# Mutating a nanobody against an iron-only hydrogenase system regulator

The starting design was a 123-residue nanobody set against a bacterial iron-only hydrogenase system regulator, or possibly one domain of it. All structures and binding outcomes here were computed, and none was measured.

Target sequence: MATTIAVIGIIVEDMSSTPKLNAILHEHRTKIVGRMGLPYRQRGVHVISIVIDAPTEEISALTDRVSELPGVHAKTAYSNVVTDG

Starting nanobody: QVQLQESGGGLVQAGSSLRLACAATGSVSSIYAMGWYRQAPGKQRGMVAIIEIGGRTYYADSVKGRFTISRDNAKNTVYLQMNSLKPEDTATYYCHAEKPTVEGYNQWFDFYWGQGTQVTVSS

Here is the predicted structure of the unmutated complex.
Amino acid sequence: MATTIAVIGIIVEDMSSTPKLNAILHEHRTKIVGRMGLPYRQRGVHVISIVIDAPTEEISALTDRVSELPGVHAKTAYSNVVTDG
Amino acid sequence: QVQLQESGGGLVQAGSSLRLACAATGSVSSIYAMGWYRQAPGKQRGMVAIIEIGGRTYYADSVKGRFTISRDNAKNTVYLQMNSLKPEDTATYYCHAEKPTVEGYNQWFDFYWGQGTQVTVSS
């Protein structure tokens, strides 16, 4: 199945969502190439950036699922890099 | 793994003080920051105060000047002195710890939470 490379940006305003967020990301761990997390204390949020290599449908579903968590916002930037999986 | 144990919550009248304590046990080496978040029913869990290993502190605007965070590094314990309490401070207070992890291309923080202690401020 074809895959693509994308970057998912995640902003966490409600830190009660962090256990479920981490569990969701763990389910996709074999597709996640790398991640960075930064607490931005001046604004009281946590910022997470994820590089993922997966089918587009999986990336979109992950983005939607993360965004459904209370106080969690996610946006995805897709690249033009396509792989055969 | 890190375990966090809170103490010091309770019911008090407005204008009173409380002191919360949180002791960390387990894999406590490399804890970078500890502190407190709070959550009232129907609201987000938000930062109250954080102290980093180097002593730098951060406070939510709503508690600046009333709350003071401190840390005893030898005991891996943080304290929150809460003065001039208001009914708006009513919430469950959760002890929080952060450990940085760097593995290959990955850099993140693992978050640890206590079970929470209730603070109720009546008018």

Residues are numbered sequentially along each chain, rather than by an antibody scheme. The nanobody's CDR3 loop lay along the target strand carrying Arg35 and Gly37. Its framework met the target around Met15 and Thr18, while Glu52 in CDR2 and Glu98 in CDR3 formed salt bridges with target Arg41.

In each round, a script mutated the best nanobody so far, the incumbent, and the variant was compared with it.

## Round 1: serine in place of Tyr58, lysine in place of Tyr105

Tyr58 in CDR2 rested against target Arg41, and Tyr105 in CDR3 grazed target Val33, Gly34 and Arg35. The double variant was predicted to bind less avidly than the incumbent. It had no reliable pose, and either mutation could have been responsible.

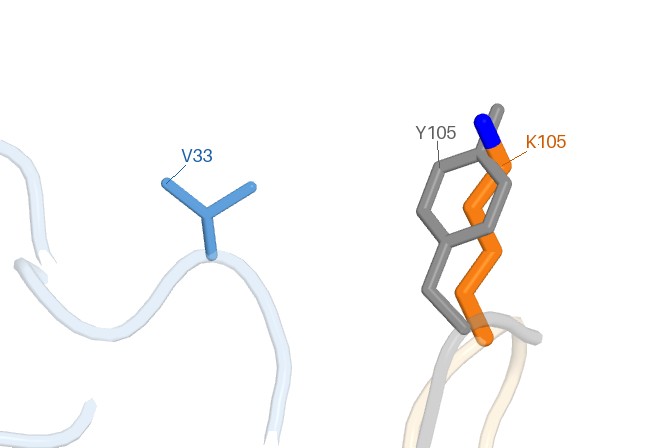
Lysine in place of Tyr105 near target Val33, with the old side chain gray, the new one orange and the target blue. Only one of the repeated predictions is pictured each time, with dashes for its possible hydrogen bonds; the description keeps to bonds found in a majority of the models.

## Round 2: tryptophan in place of Ile50, aspartate in place of Glu98

Ile50 in CDR2 leaned on target Arg41, the salt-bridge partner of Glu98. With these mutations, the nanobody's modelled hold loosened, and it could not be placed with confidence. Tryptophan may have crowded the arginine, or the shorter aspartate may have fallen short of it.

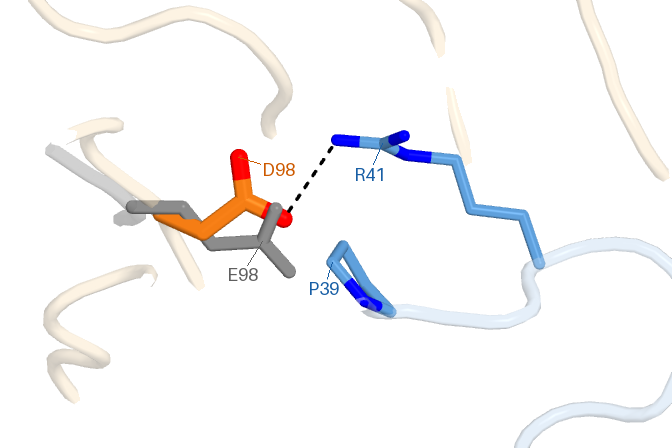
Aspartate in place of Glu98, with target Pro39 and Arg41.

## Round 3: histidine in place of Phe111

Phe111 in CDR3 lay against target Met15, Thr18 and His46. With histidine there, the nanobody was expected to bind better, and it became the incumbent.

The same neighbors stayed in contact, and the nanobody's Glu98 gained a hydrogen bond to target His46. A smaller, more polar ring may suit this partly polar patch.

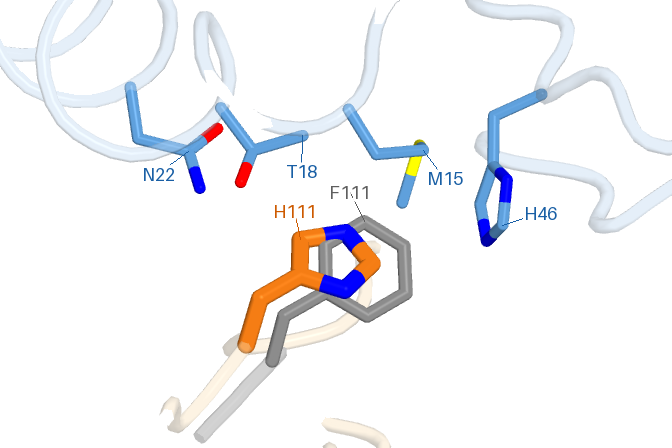
Histidine in place of Phe111, with target Met15, Thr18, Asn22 and His46.

## Round 4: arginine in place of Pro100

Pro100 in CDR3 had no lasting contact with the target. Arginine produced tighter predicted binding and was carried forward.

It made no lasting contact either, though the nanobody's Gln107 now touched target Met36. Removing proline's backbone constraint may have let the loop settle differently.

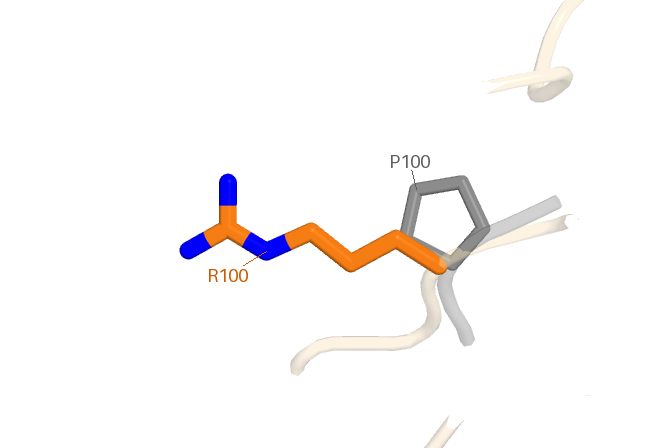
Arginine in place of Pro100, with no target residue near enough to draw.

## Round 5: proline in place of Ile50

Ile50 still sat against target Arg41. The proline variant was predicted to bind more avidly than the incumbent, and replaced it.

Proline kept that contact, and framework Met47 now reached target Arg41 and Gly44, while the nanobody's Gln107 left target Met36. The compact ring perhaps made room for the methionine.

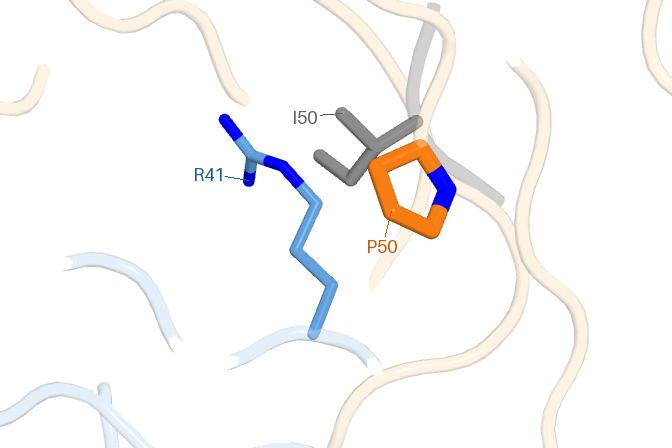
Proline in place of Ile50, beside target Arg41.

## Round 6: lysine in place of Arg56, glutamine in place of Asn106

Arg56 in CDR2 only brushed target Gln42, and Asn106 in CDR3 hydrogen-bonded to the backbone of target Arg35. With both mutations, the computed hold tightened, and both were kept.

Lys56 made no consistent contact. Gln106 reached the backbone of target Ile32 and lay along Gly34 and Arg35, while the nanobody's Tyr105 paired backbones with target Arg35. Glutamine's extra length is an appealing explanation, but the two mutations were not separated.

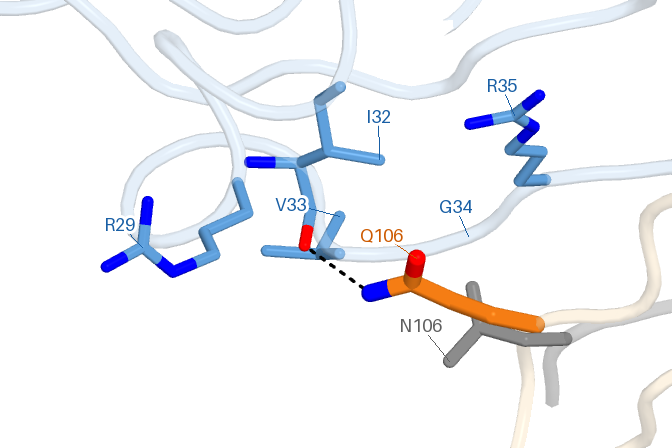
Glutamine in place of Asn106, with target Arg29 and Ile32 through Arg35.

## Round 7: alanine in place of His111

In the incumbent, His111 rested on target Thr18. With alanine, the nanobody was expected to bind worse.

Alanine still touched that threonine, and the nanobody's Phe109 and Asp110 picked up target His46 and Asn22, respectively. However, framework Arg45 stopped packing against target Met15, and framework Trp113 lost its hydrogen bond to target Thr18. The ring may have supported these nearby contacts.

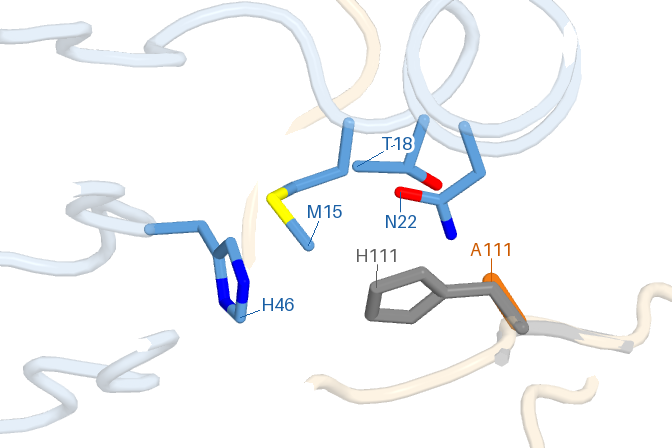
Alanine in place of His111, with target Met15, Thr18, Asn22 and His46.

## Round 8: tryptophan in place of Tyr105, tyrosine in place of Phe109

Tyr105 paired backbones with target Arg35. Phe109 in CDR3 covered target Gly37 and Pro39, and its backbone bonded to target Asn22. Together, the mutations produced weaker predicted binding.

Both aromatics lay against the strand, but both backbone bonds vanished, and the nanobody's Gln106 switched its hydrogen bond from target Ile32 to Arg35. New packing on target Met15 and Met36 apparently did not compensate. Neither mutation can be singled out.

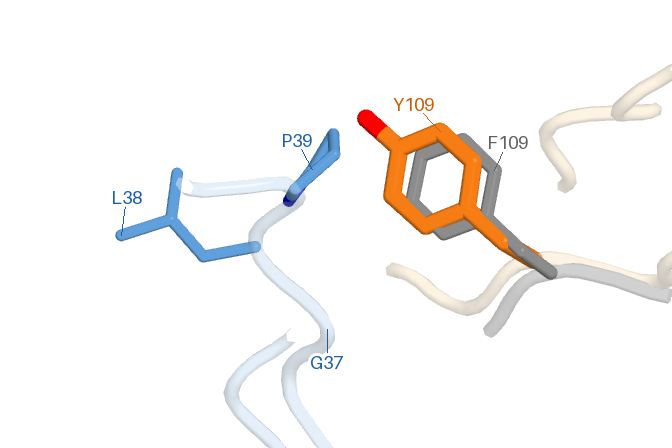
Tyrosine in place of Phe109, with target Gly37, Leu38 and Pro39.

## Round 9: glutamate in place of Ala33

Ala33 in CDR1 sat just within reach of target Arg41. The glutamate variant was predicted to bind far less avidly than the incumbent.

A salt bridge to the arginine did form, but the nanobody's Glu52 no longer packed against it, and its Gln107 lost backbone pairing with target Gly37. With Glu52 and Glu98 already there, another acid may have brought crowding and repulsion.

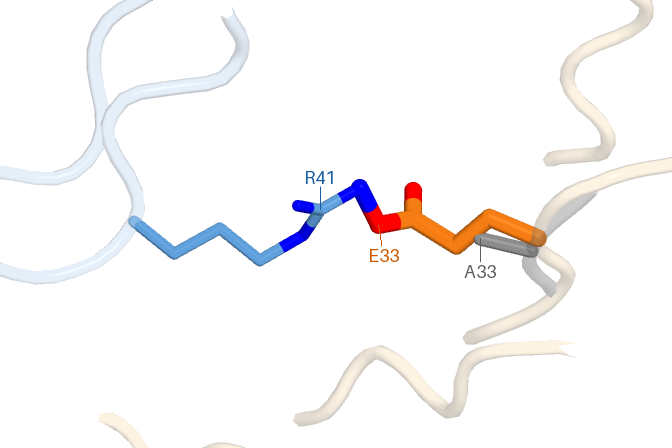
Glutamate in place of Ala33, beside target Arg41.

## Round 10: methionine in place of Phe109

Phe109 lay over target Gly37 and Pro39. With methionine, the modelled hold loosened.

Methionine kept target Pro39 and the bond to Asn22 but left Gly37, which also lost its backbone pairing with the nanobody's Gln107. The nanobody's Trp108 gained contacts with target Leu25 and His26. Glycine leaves the backbone exposed, and a flat ring probably covers it better than a flexible chain does.

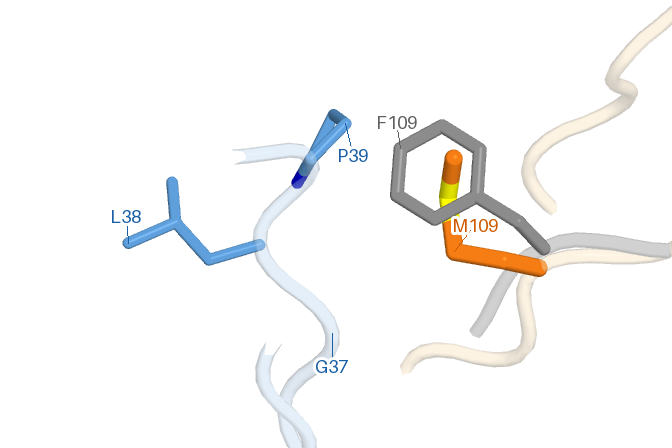
Methionine in place of Phe109, with target Gly37, Leu38 and Pro39.

## Round 11: valine in place of Phe109

Here valine replaced the ring covering target Gly37 and Pro39. The nanobody was expected to bind worse.

The backbone bond to target Asn22 survived, and framework Tyr37 gained a hydrogen bond to target His46. Valine touched neither the glycine nor the proline, probably because it was too short.

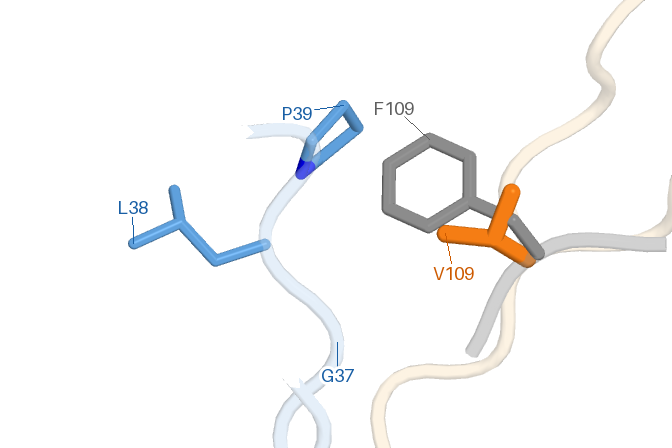
Valine in place of Phe109, with target Gly37, Leu38 and Pro39.

## Round 12: lysine in place of Tyr58, tryptophan in place of Gln106

Tyr58 leaned on target Arg41, while Gln106 bonded to target Ile32 and lay along Gly34 and Arg35. These mutations produced much weaker predicted binding.

No trustworthy pose emerged. Lysine might repel the arginine, and tryptophan might be too bulky for the strand, but their effects cannot be told apart.

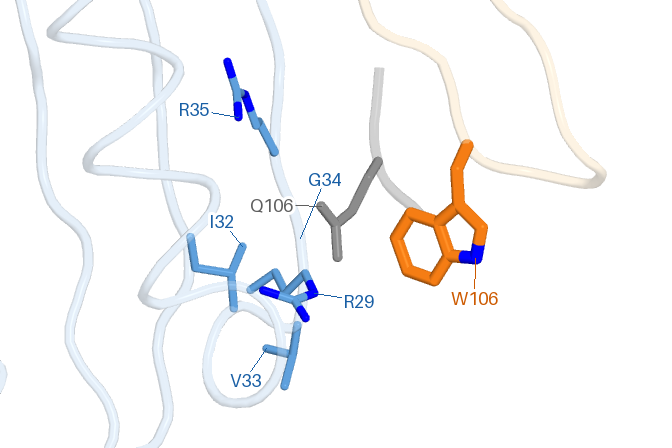
Tryptophan in place of Gln106, overlaid on the earlier design's pose, with target Arg29 and Ile32 through Arg35.

## Round 13: leucine in place of His111

His111 remained against target Thr18. The leucine variant was predicted to bind far less avidly than the incumbent.

Leucine touched target Thr18 and His46, yet the same framework contacts disappeared as with alanine. Phenylalanine and histidine had both allowed them, suggesting that a flat ring matters here. The contacts do not explain why leucine's penalty was larger.

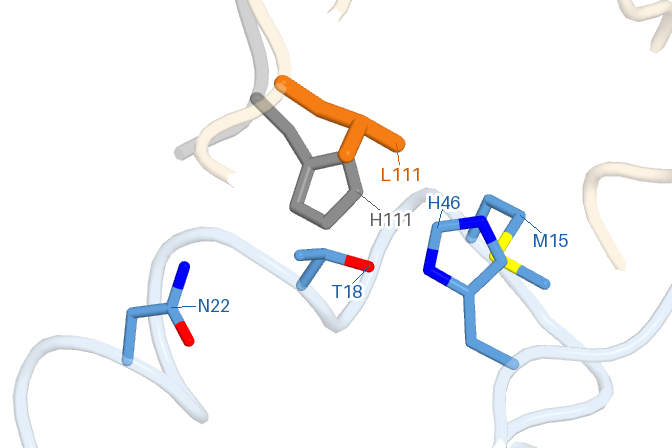
Leucine in place of His111, with target Met15, Thr18, Asn22 and His46.

## Round 14: threonine in place of Tyr105

Tyr105 held target Arg35 through its backbone. With threonine, the computed hold was essentially unchanged, and the incumbent stayed.

Threonine kept that pairing and added a hydrogen bond to the backbone of target Val33. This position seems to need its backbone pairing more than its ring.

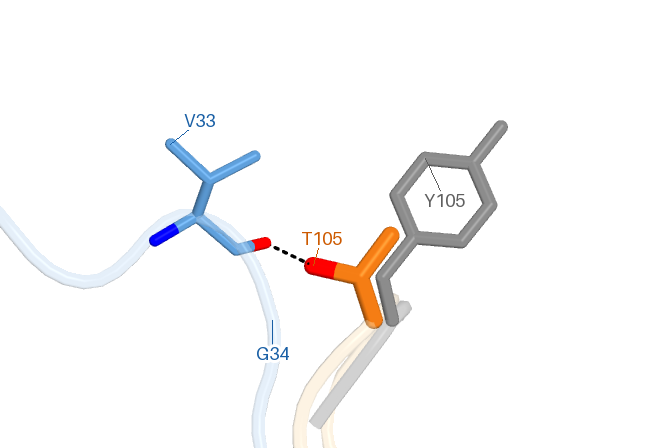
Threonine in place of Tyr105, with target Val33 and Gly34.

## Round 15: phenylalanine in place of Gln107

Gln107 in CDR3 paired backbones with target Arg35 and Gly37, and its side chain also bonded to the Gly37 backbone. With phenylalanine, the nanobody was expected to bind worse.

The pairing remained, but phenylalanine cannot supply the side-chain hydrogen bond, which probably accounts for the difference.

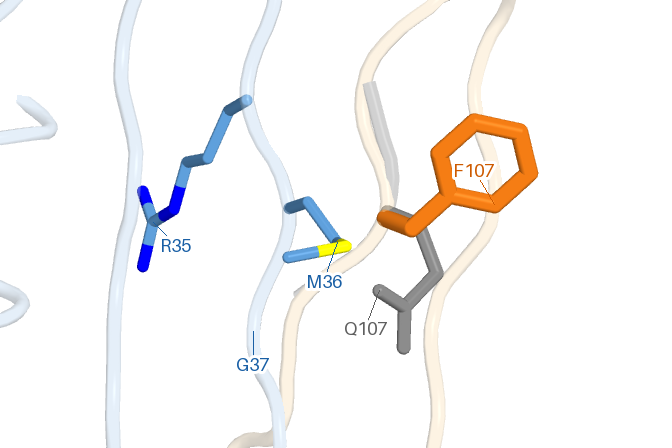
Phenylalanine in place of Gln107, with target Arg35, Met36 and Gly37.

## Round 16: histidine in place of Tyr58

Tyr58 sat against target Arg41. Histidine left predicted binding about the same, so the incumbent was retained.

The new ring still touched the arginine, although the nanobody's Glu52 lost its packing there. Either ring may offer an adequate face for arginine's flat, charged tip.

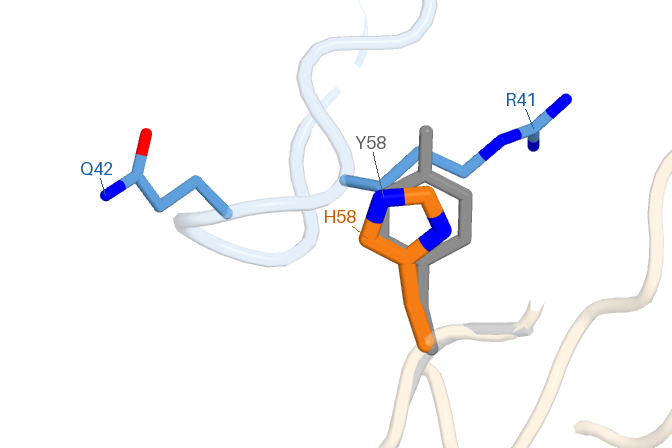
Histidine in place of Tyr58, with target Arg41 and Gln42.

## Round 17: serine in place of Gln106

Gln106 stretched along target Gly34 and Arg35 to bond with Ile32. The serine variant was predicted to bind less avidly than the incumbent.

Serine bonded to the backbone of target Arg35, as the original asparagine had, and the nanobody's Tyr105 lost its pairing there. Glutamine's longer reach may leave that backbone free for its neighbor.

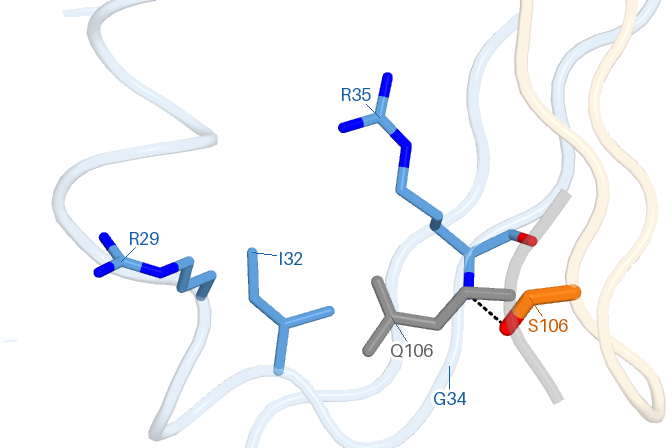
Serine in place of Gln106, with target Arg29, Ile32, Gly34 and Arg35.

## The final design

The best design came from round 6, carrying Pro50, Lys56, Arg100, Gln106 and His111. It was predicted to bind far better than the starting nanobody, with a confidently modelled interface.

Final nanobody: QVQLQESGGGLVQAGSSLRLACAATGSVSSIYAMGWYRQAPGKQRGMVAPIEIGGKTYYADSVKGRFTISRDNAKNTVYLQMNSLKPEDTATYYCHAEKRTVEGYQQWFDHYWGQGTQVTVSS

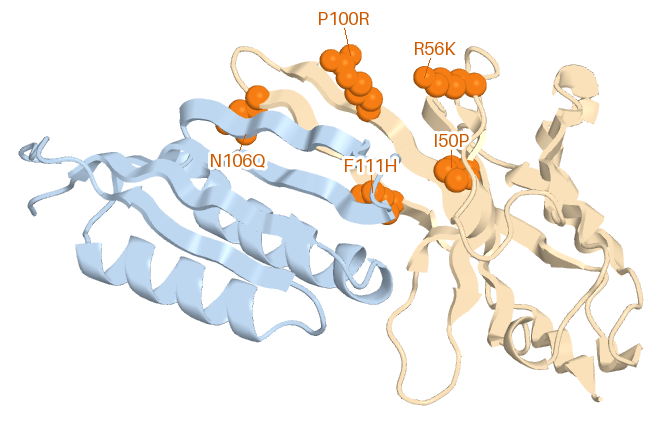
The final complex, with the target pale blue, the nanobody pale orange and the mutated side chains as orange spheres.

## What this target wants from a binder

Along the target strand from Ile32 to Pro39, the predictions favor backbone pairing through binder positions 105 and 107, glutamine at 106 and 107 for side-chain hydrogen bonds, and phenylalanine at 109 to cover target Gly37 and Pro39. Position 105 accepts tyrosine or threonine. They disfavor serine at 106, phenylalanine at 107, and methionine or valine at 109.

Near target Met15 and Thr18, they favor histidine at binder position 111, with framework Arg45 and Trp113 keeping their contacts. Alanine and especially leucine are best avoided at 111. Just off the interface, they prefer arginine to proline at binder position 100.

Around target Arg41, the predictions favor keeping the binder's Glu52 and Glu98, with compact proline at 50 and a tyrosine or histidine ring at 58. They strongly disfavor an extra glutamate at binder position 33, even though it forms a salt bridge.